# Editing a minibinder against a bacterial TNase-like protein

The target is a bacterial TNase-like domain-containing protein.

Target sequence: MVQFPPMPHERFFRNATVLQVVDGDTLDVEIDLGWSIWITERLRLEHVNTPEMRGDERDAGRWVTERVQDELPAGTEVVVASLIFDRNGRVRGKFGRTIAHLYRRADGWCLNQFLLDQKLAWETDDNGSLQSPRELALLTGLPAELR

Starting binder: SLKEETIDALEKLIELVDEAAPGEEILANLEKVKKKLGIKEDSKMFQGMMRDAKDYIKLVDAGDDSPPVQAMIYDIVHALILYGKSKFRKLEEQ

Backbone model:
């Protein structure tokens, strides 16, 4: 069954460029809105939570951040796919951070899925709730000494 | 607050589009959103956006409710929401 038009519950896609990787699940991007309008935005990756860059998780967080930097260095062309409406047609999260899936434009590689597949991030649901205990031991893609 | 008023105006715009409100009402609400976002009337970039909104309205008035036509107005709504997110985040950082 074809949904029509791109409905409020569907993700919208925008071309963007990576400005920097802030941490494993947070990136700064420049987004092309069309009409020659560009914005800068700090994106939060949907459905993933990576180790924090401070405290007990610091070394793991740095490692994941560097891994993401290796895949998406500054200047990389990406696609931002975000939900901007909630189920009631209202502005999702008001004017908080954009929560998104991020794709590398050249090959369609999805950062969100990469982090989950490589066991470098804990999975979260649509509300941001962890689907597992927050334990580094579960992130088996990390070097053993960091978990 | 201006942020809350802007969100309210965007949500009204979404409602008008979903209800297929008269084009005059959609355009008036778009102008309201534009003003609340601080977009100057002579902005050439947003003039293009408004031209596309008028084209959407002409197509709907002619009976075209096809997916490409509906995408025209939702593309505008999506862009305005992202623009607002960026603007108000930057204001809060200052």
């Amino acid at each position: 069954m074809v949904q029509f038009p791109p409905m409020p519950h569907e993700r919208f896609f925008r071309n963007a460029t990576v400005l920097q990787v802030v941490d494993g699940d947070t990136l700064d991007v420049e987004i092309d809105l069309g009409w020659s309008i560009w914005i800068t935005e700090r994106l939060r990756l949907e459905h993933v939570n990576t180790p924090e860059m401070r405290g007990d998780e610091r070394d793991a967080g740095r490692w994941v951040t560097e891994r993401v930097q290796d895949e998406l260095p500054a200047g990389t062309e990406v696609v931002v796919a975000s939900l901007i409406f909630d189920r009631n047609g209202r502005v999702r999260g008001k004017f908080g951070r954009t929560i998104a899936h991020l794709y590398r434009r050249a090959d369609g590689w999805c950062l969100n899925q990469f982090l989950l597949d490589q066991k470098l991030a804990w999975e979260t649901d649509d509300n941001g709730s962890l689907q597992s205990p927050r334990e580094l031991a579960l992130l088996t893609g990390l070097p053993a000494e960091l978990r | 607050s201006l942020k809350e008023e802007t969100i309210d105006a965007l949500e009204k715009l979404i409602e008008l589009v979903d209800e297929a409100a008269p084009g005059e009402e959609i355009l008036a609400n778009l102008e309201k959103v534009k003003k609340k976002l601080g977009i100057k009337e002579d902005s050439k970039m947003f003039q293009g956006m408004m031209r596309d909104a008028k084209d959407y309205i002409k197509l709907v008035d002619a009976g075209d409710d096809s997916p490409p036509v509906q995408a025209m107005i939702y593309d505008i709504v999506h862009a305005l929401i992202l623009y607002g997110k960026s603007k108000f985040r930057k204001l809060e950082e200052q």

All structures and changes in binding described here come from computer prediction, not from laboratory measurement.

## Candidate 1

The starting binder is the first template, the design to beat. Its fourth helix receives D75N and S86D. Asp75 forms a salt bridge with target Arg14, while Ser86 touches target Ile39 and hydrogen-bonds to Thr40's backbone. Is weaker binding predicted?

Yes, much weaker binding is predicted. Asn75 keeps a backbone hydrogen bond to Arg14 but, being neutral, loses the salt bridge. Asp86 retains Ile39 and lets go of Thr40. Either loss could be responsible.

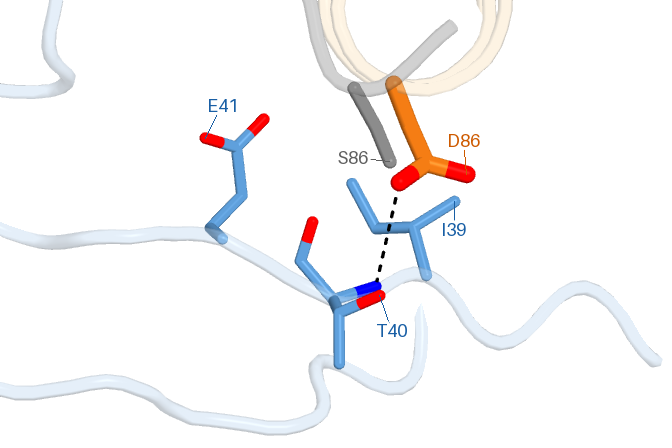
S86D beside target Ile39, Thr40 and Glu41, with the old side chain gray, the new one orange and target residues blue. Dashes in these pictures mark polar contacts in a single prediction; the text counts only contacts that most of the models share.

## Candidate 2

Binder Met45, in helix 3, touches target Ile37. In helix 4, His78 meets target Phe12, Arg14 and Ile84, and Lys85 meets target Phe95 and Gly96. Do M45Y, H78A and K85V raise predicted binding?

They don't; they lower it sharply, and no reliable binding arrangement emerges. Alanine cannot reproduce histidine's ring packing or its hydrogen bond to Arg14, a plausible but unisolated cause.

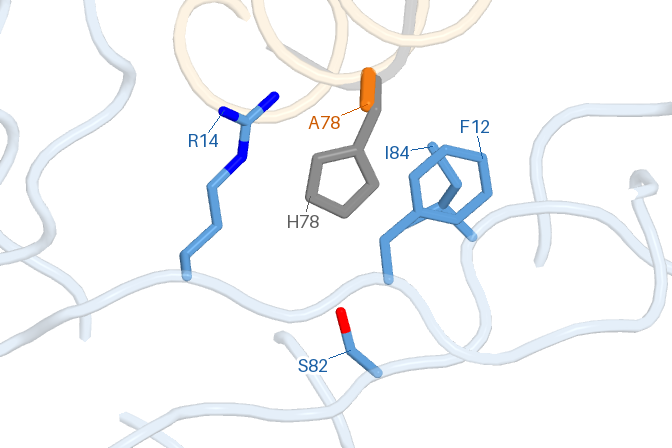
H78A overlaid on the template's pose, near target Phe12, Arg14, Ser82 and Ile84.

## Candidate 3

Y74K, A79Y and K85Q alter helix 4, where Tyr74 rests on target Phe12, Ala79 on target Trp35 and Lys85 on target Phe95. Is this candidate predicted to bind better or worse than the template?

Much worse, by prediction, with its placement uncertain. Lysine gives up an aromatic contact, and tyrosine may be too bulky for the space that alanine occupies.

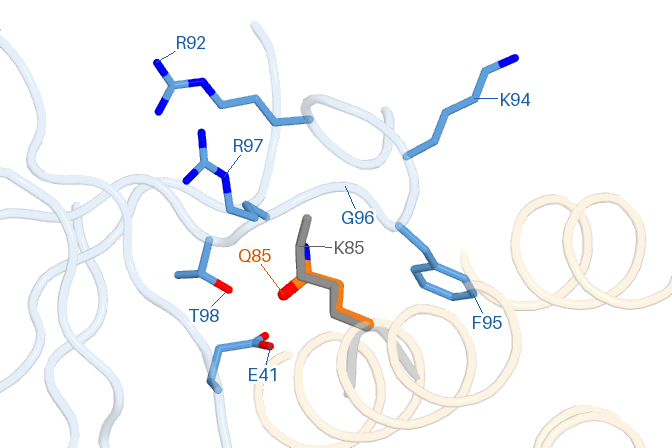
K85Q overlaid on the template's pose, near target Glu41, Phe95, Gly96 and Thr98.

## Candidate 4

H78L replaces the binder histidine among target Phe12, Arg14 and Ile84, and S86I replaces the serine beside target Ile39 and Thr40. Is weaker binding expected?

Yes, a steep drop is expected, and the model cannot place the binder with confidence. Neither new side chain can hydrogen-bond, suggesting that hydrophobic packing alone does not satisfy at least one of these sites.

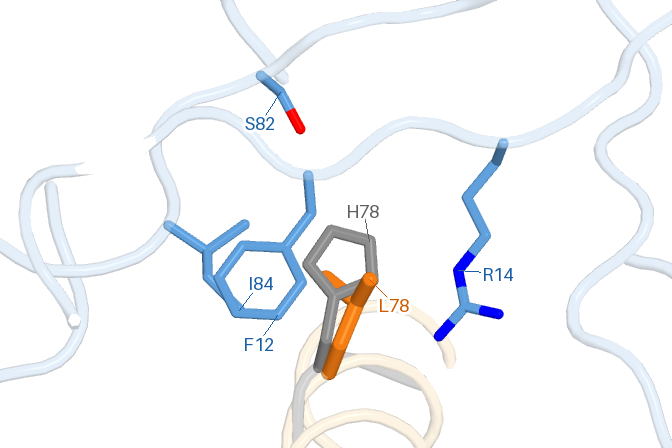
H78L overlaid on the template's pose, near target Phe12, Arg14, Ser82 and Ile84.

## Candidate 5

In binder helix 4, Val77 grazes target Phe85 and Ala79 lies against target Trp35. Do V77L and A79D raise predicted binding?

They don't; it falls heavily, leaving no dependable pose. Burying a charged aspartate against tryptophan is probably costly, though the larger leucine may contribute.

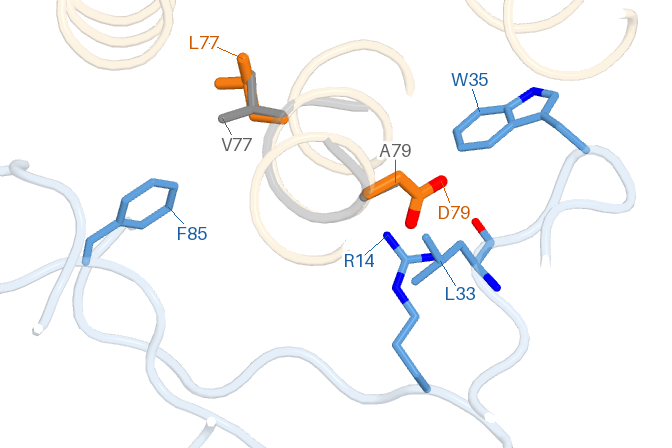
A79D and V77L overlaid on the template's pose, near target Arg14, Leu33, Trp35 and Phe85.

## Candidate 6

D18E lengthens a helix 1 residue with no lasting target contact. S86D again replaces the serine next to target Ile39 and Thr40. Is this candidate predicted to bind better or worse than the template?

Better, the model predicts, so it becomes the template. Glu18 just brushes target Phe85, and Asp86 keeps Ile39 while approaching the like-charged target Glu41. Binder Tyr74 and Val77 gain target Ile84, and Lys85 gains target Thr98, so improved seating may explain the result. Since Asp86 is tolerated here, D75N becomes the likelier problem in candidate 1.

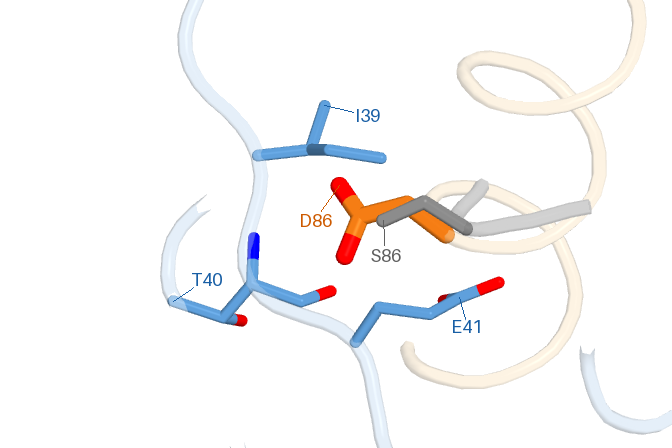
S86D beside target Ile39, Thr40 and Glu41.

## Candidate 7

L10I changes a helix 1 residue lying against target Phe95. I39V, in a binder loop, and D61E, in helix 3, change residues without persistent target contacts. Is weaker binding predicted?

No; better binding is predicted, and all three edits carry into the new template. Ile10 still meets Phe95, the other two make no lasting contact, and binder Asp86 no longer sits close to target Glu41. Reduced repulsion might help, but the contacts do not single out any edit.

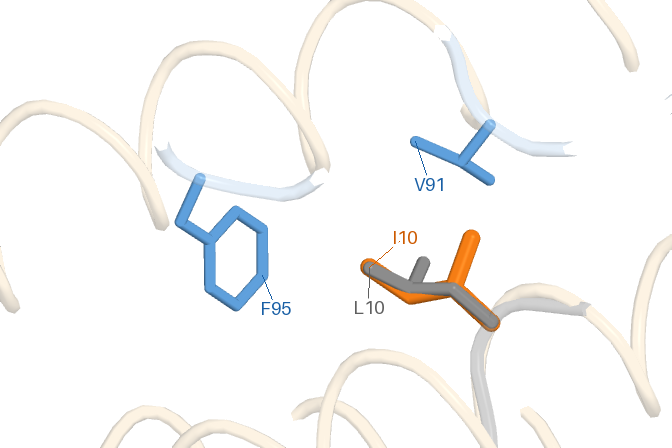
L10I beside target Val91 and Phe95.

## Candidate 8

Binder Met49, in helix 3, leans on target Trp35, and Phe88, in helix 4, on target Phe95. Do M49W and F88W raise predicted binding?

They don't; they reduce it greatly, and no trustworthy complex results. Both sites already have hydrophobic partners, and a rigid double ring may overfill either one.

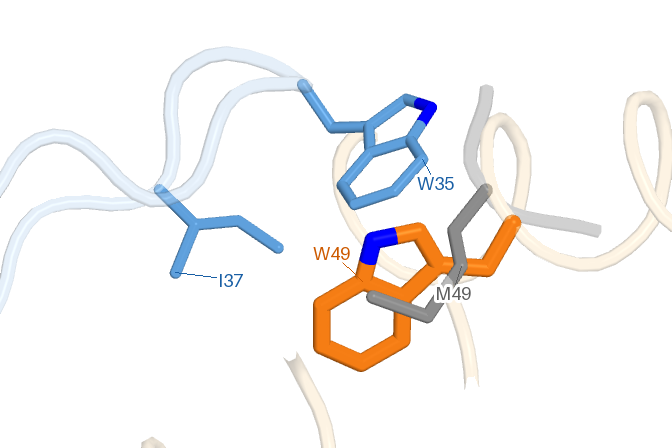
M49W overlaid on the template's pose, near target Trp35 and Ile37.

## Candidate 9

Binder Glu4, in helix 1, has no regular target partner. In helix 4, Pro67 touches target Met7, while Asp86 touches target Ile39 and now hydrogen-bonds to Thr40. With E4Q, P67I and D86E, would predicted binding be better or worse?

Far worse is the prediction. Gln4 stays unengaged, Ile67 only skims target Phe4, and Glu86 adds a bond to Thr40's backbone. Binder Val77 loses target Ile84 and Ala79 loses target Trp35, so the extra bond may come at the expense of packing along the helix.

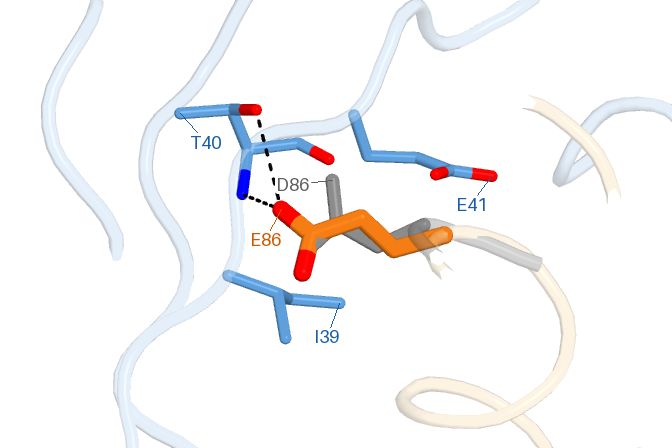
D86E beside target Ile39, Thr40 and Glu41.

## Candidate 10

M49L replaces the binder methionine on target Trp35, and D75N replaces the aspartate paired with target Arg14. Is weaker binding expected?

Yes, considerably weaker binding is expected. Leu49 still reaches Trp35, but Asn75 again keeps only the backbone bond, and binder Val77 slips off target Ile84. The missing salt bridge, shared with candidate 1, is the leading suspect.

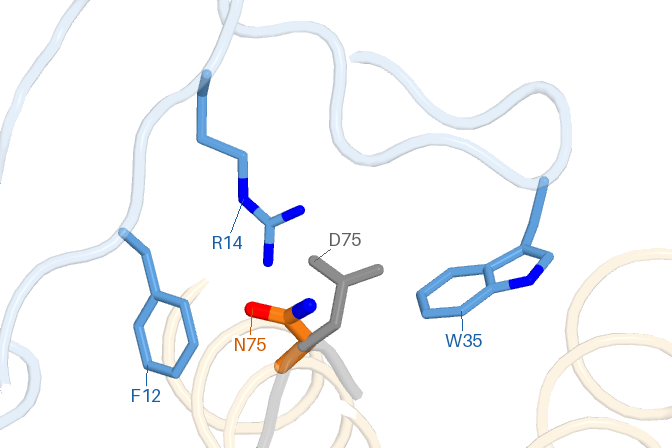
D75N beside target Phe12, Arg14 and Trp35.

## Candidate 11

Binder Glu18 has no stable contact in this template, Tyr74 sits among target Pro8, Phe12 and Ile84, and Ile76 touches target Trp35. Do E18Q, Y74H and I76R raise predicted binding?

They don't; it drops markedly, and the binder shifts position. Gln18 hydrogen-bonds to the target backbone at Glu10 and Arg11, His74 at Phe13, and Arg76 at Leu33. Binder Lys3 loses target Phe95, Phe46 loses target Ile37, and Asp52 loses its bond to Trp35. The new bonds apparently cannot replace the original fit.

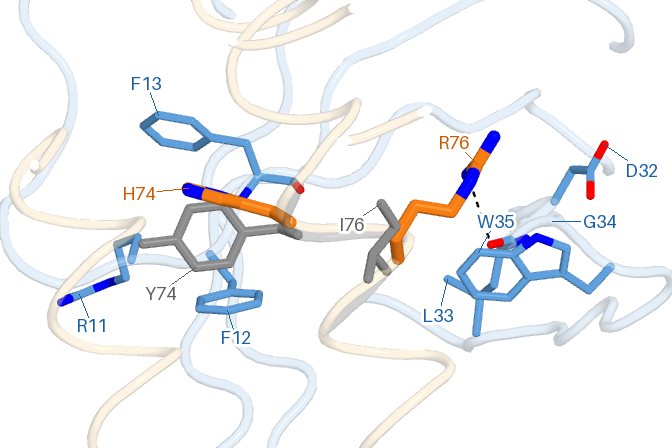
Y74H and I76R near target Phe12, Phe13, Leu33 and Trp35, with the old binder overlaid on the new pose.

## Candidate 12

Binder Asp52, in helix 3, hydrogen-bonds to target Trp35, which binder Ala79 also touches. With D52E and A79I, would predicted binding be better or worse?

Worse, according to the model. Glu52 loses the bond and Ile79 meets target Arg14 instead. Binder Met49 and Ile76 also leave Trp35, although Met45 gains it. The longer side chains probably disrupt a close fit around the tryptophan, consistent with the tyrosine and aspartate variants at position 79.

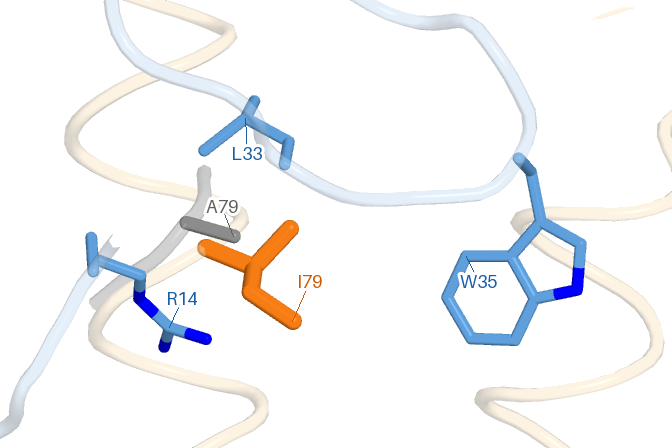
A79I beside target Arg14, Leu33 and Trp35.

## Candidate 13

D75N removes the binder charge facing target Arg14, and K85F replaces a lysine resting on target Phe95 and Thr98. Is weaker binding predicted?

Yes, weaker binding is predicted, though the decline is smaller than with the earlier D75N candidates. Asn75 has an additional hydrogen bond to Arg14 but no salt bridge. Binder Phe85 spreads across target Gly93 and the loop from Phe95 to Thr98, which may partly compensate.

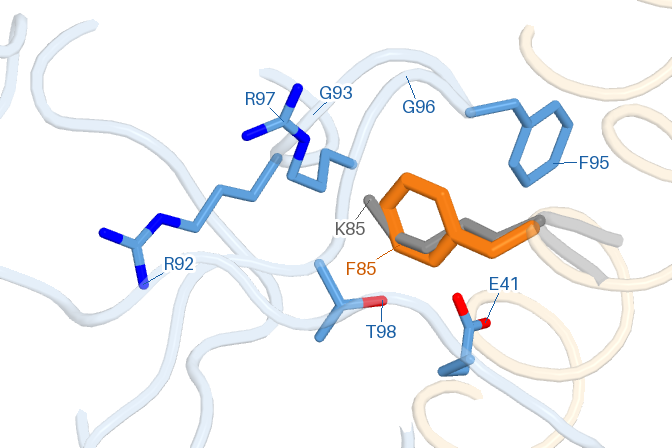
K85F beside target Gly93, Phe95, Gly96, Arg97 and Thr98.

## Candidate 14

In binder helix 1, Ile14 touches target Phe85 and Glu18 has no fixed partner. In helix 4, Tyr83 covers target Leu33 and Ile37. Do I14V, E18K and Y83H raise predicted binding?

They don't; they cut it severely, and the docking becomes uncertain. Two hydrophobic contacts are probably weakened by smaller side chains, but their effects cannot be separated from the charge reversal.

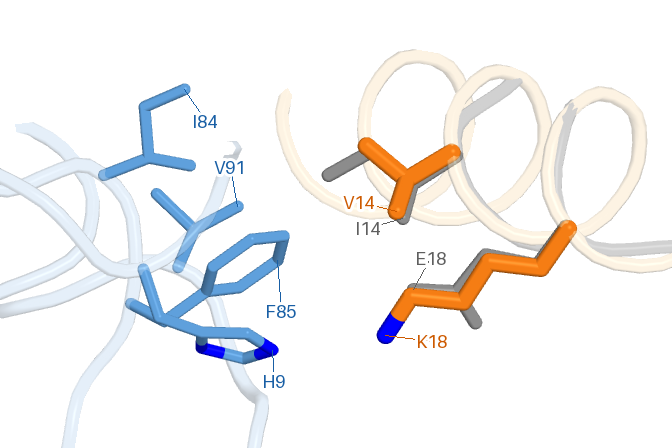
I14V and E18K overlaid on the template's pose, near target His9, Ile84, Phe85 and Val91.

## Candidate 15

Y74M replaces the binder ring among target Pro8, Phe12 and Ile84. K90Q changes a helix 4 lysine that hardly reaches target Thr40. Is this candidate predicted to bind better or worse than the template?

Far worse, the model predicts, offering no convincing pose. With Lys90 so peripheral, losing tyrosine's broad ring is the likelier cause, in line with the lysine and histidine variants at position 74.

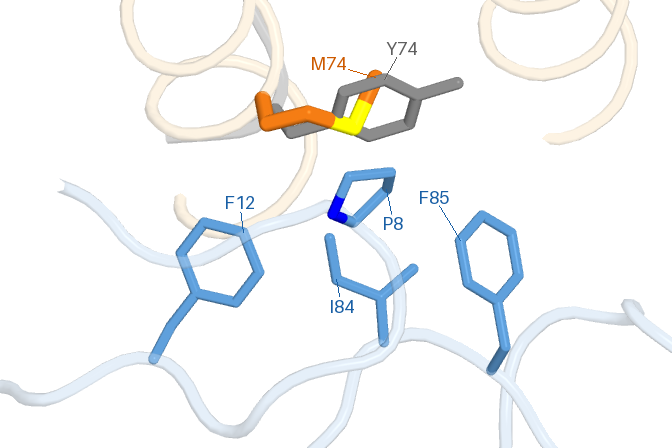
Y74M overlaid on the template's pose, near target Pro8, Phe12, Ile84 and Phe85.

## Candidate 16

L82E, D86S and K90E all fall in binder helix 4. Leu82 touches target Leu33 and Thr98, Asp86 bonds to target Thr40, and Lys90 grazes that threonine. Is weaker binding expected?

Yes, a large loss is expected, with no credible placement. Serine at 86 was compatible with the starting pose, so suspicion falls more on the glutamates, especially Glu82, which brings charge to a hydrophobic contact.

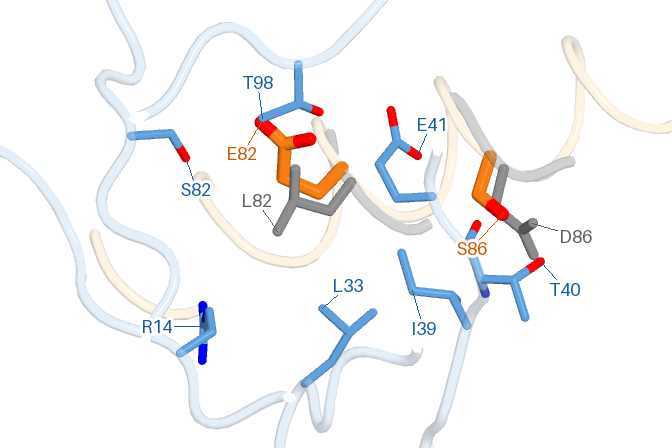
L82E and D86S overlaid on the template's pose, near target Leu33, Ile39, Thr40 and Thr98.

## Candidate 17

In binder helix 4, Gln70 touches target Met7, and Leu82 touches target Leu33 and Thr98. Do Q70L and L82I raise predicted binding?

They don't; they lower it. Leu70 keeps Met7, while Ile82 holds Leu33 but trades Thr98 for target Ile39. Shape may matter at position 82 as well as hydrophobicity, though Q70L could share the blame.

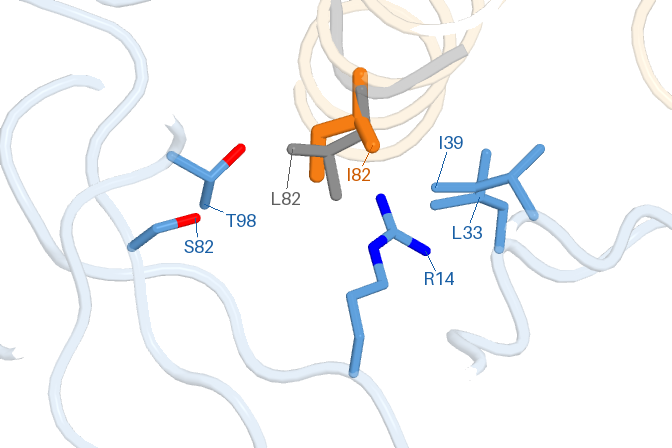
L82I beside target Leu33, Ile39 and Thr98.

## Candidate 18

Binder Lys44, in helix 3, has no consistent target contact. His78 meets target Phe12 and Ile84 and hydrogen-bonds to Arg14 and Ser82, while Lys85 rests on target Phe95 and Thr98. With K44P, H78A and K85I, would predicted binding be better or worse?

Much worse by prediction, and the pose is unresolved. Every candidate lacking His78 fares this way, which implicates that residue, although proline may also distort helix 3.

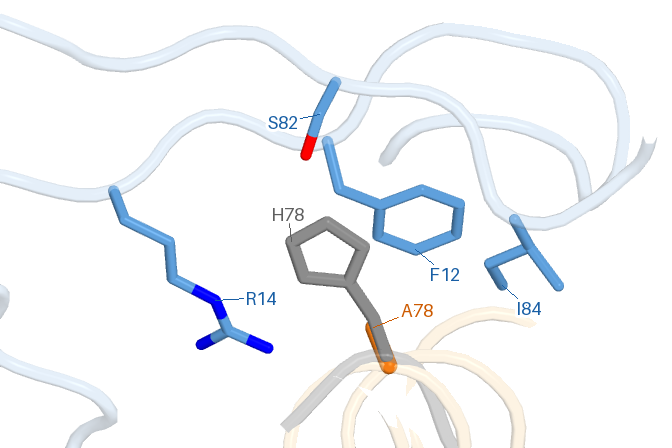
H78A overlaid on the template's pose, near target Phe12, Arg14, Ser82 and Ile84.

## The best design and what the target favors

Candidate 7 is the best overall, carrying L10I, D18E, I39V, D61E and S86D. It is predicted to bind far better than the starting binder, with a confidently modelled interface.

Final binder: SLKEETIDAIEKLIELVEEAAPGEEILANLEKVKKKLGVKEDSKMFQGMMRDAKDYIKLVEAGDDSPPVQAMIYDIVHALILYGKDKFRKLEEQ

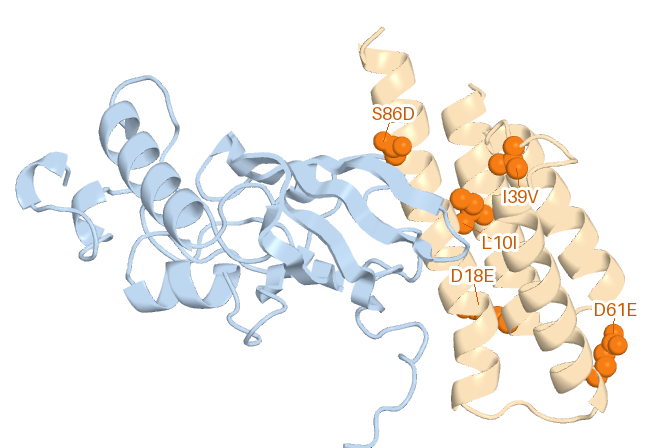
The final complex, with the target pale blue, the binder pale orange and side chains that differ from the start as orange spheres.

Because edits always come in groups, the preferences at individual positions are inferences. The predictions favor an interface centered on binder helix 4: a tyrosine ring at 74 against target Pro8, Phe12 and Ile84, a negative charge at 75 for target Arg14, and a histidine at 78 that both packs and hydrogen-bonds. Further along, they favor leucine at 82 and tyrosine at 83 over target Leu33, and a short polar residue such as aspartate at 86 beside target Thr40.

Target Trp35 appears to want a close fit, supplied by the binder's small Ala79, hydrophobic Met49 and Ile76, and hydrogen-bonding Asp52. Target Phe95 is covered by binder Ile7, Ile10, Phe88 and the long side chain of Lys85.

The predictions argue against neutralizing Asp75, replacing the rings at 74 and 78, crowding target Trp35, and placing charge at hydrophobic contacts. They favor conservative edits that preserve this fit over new hydrogen bonds gained at its expense.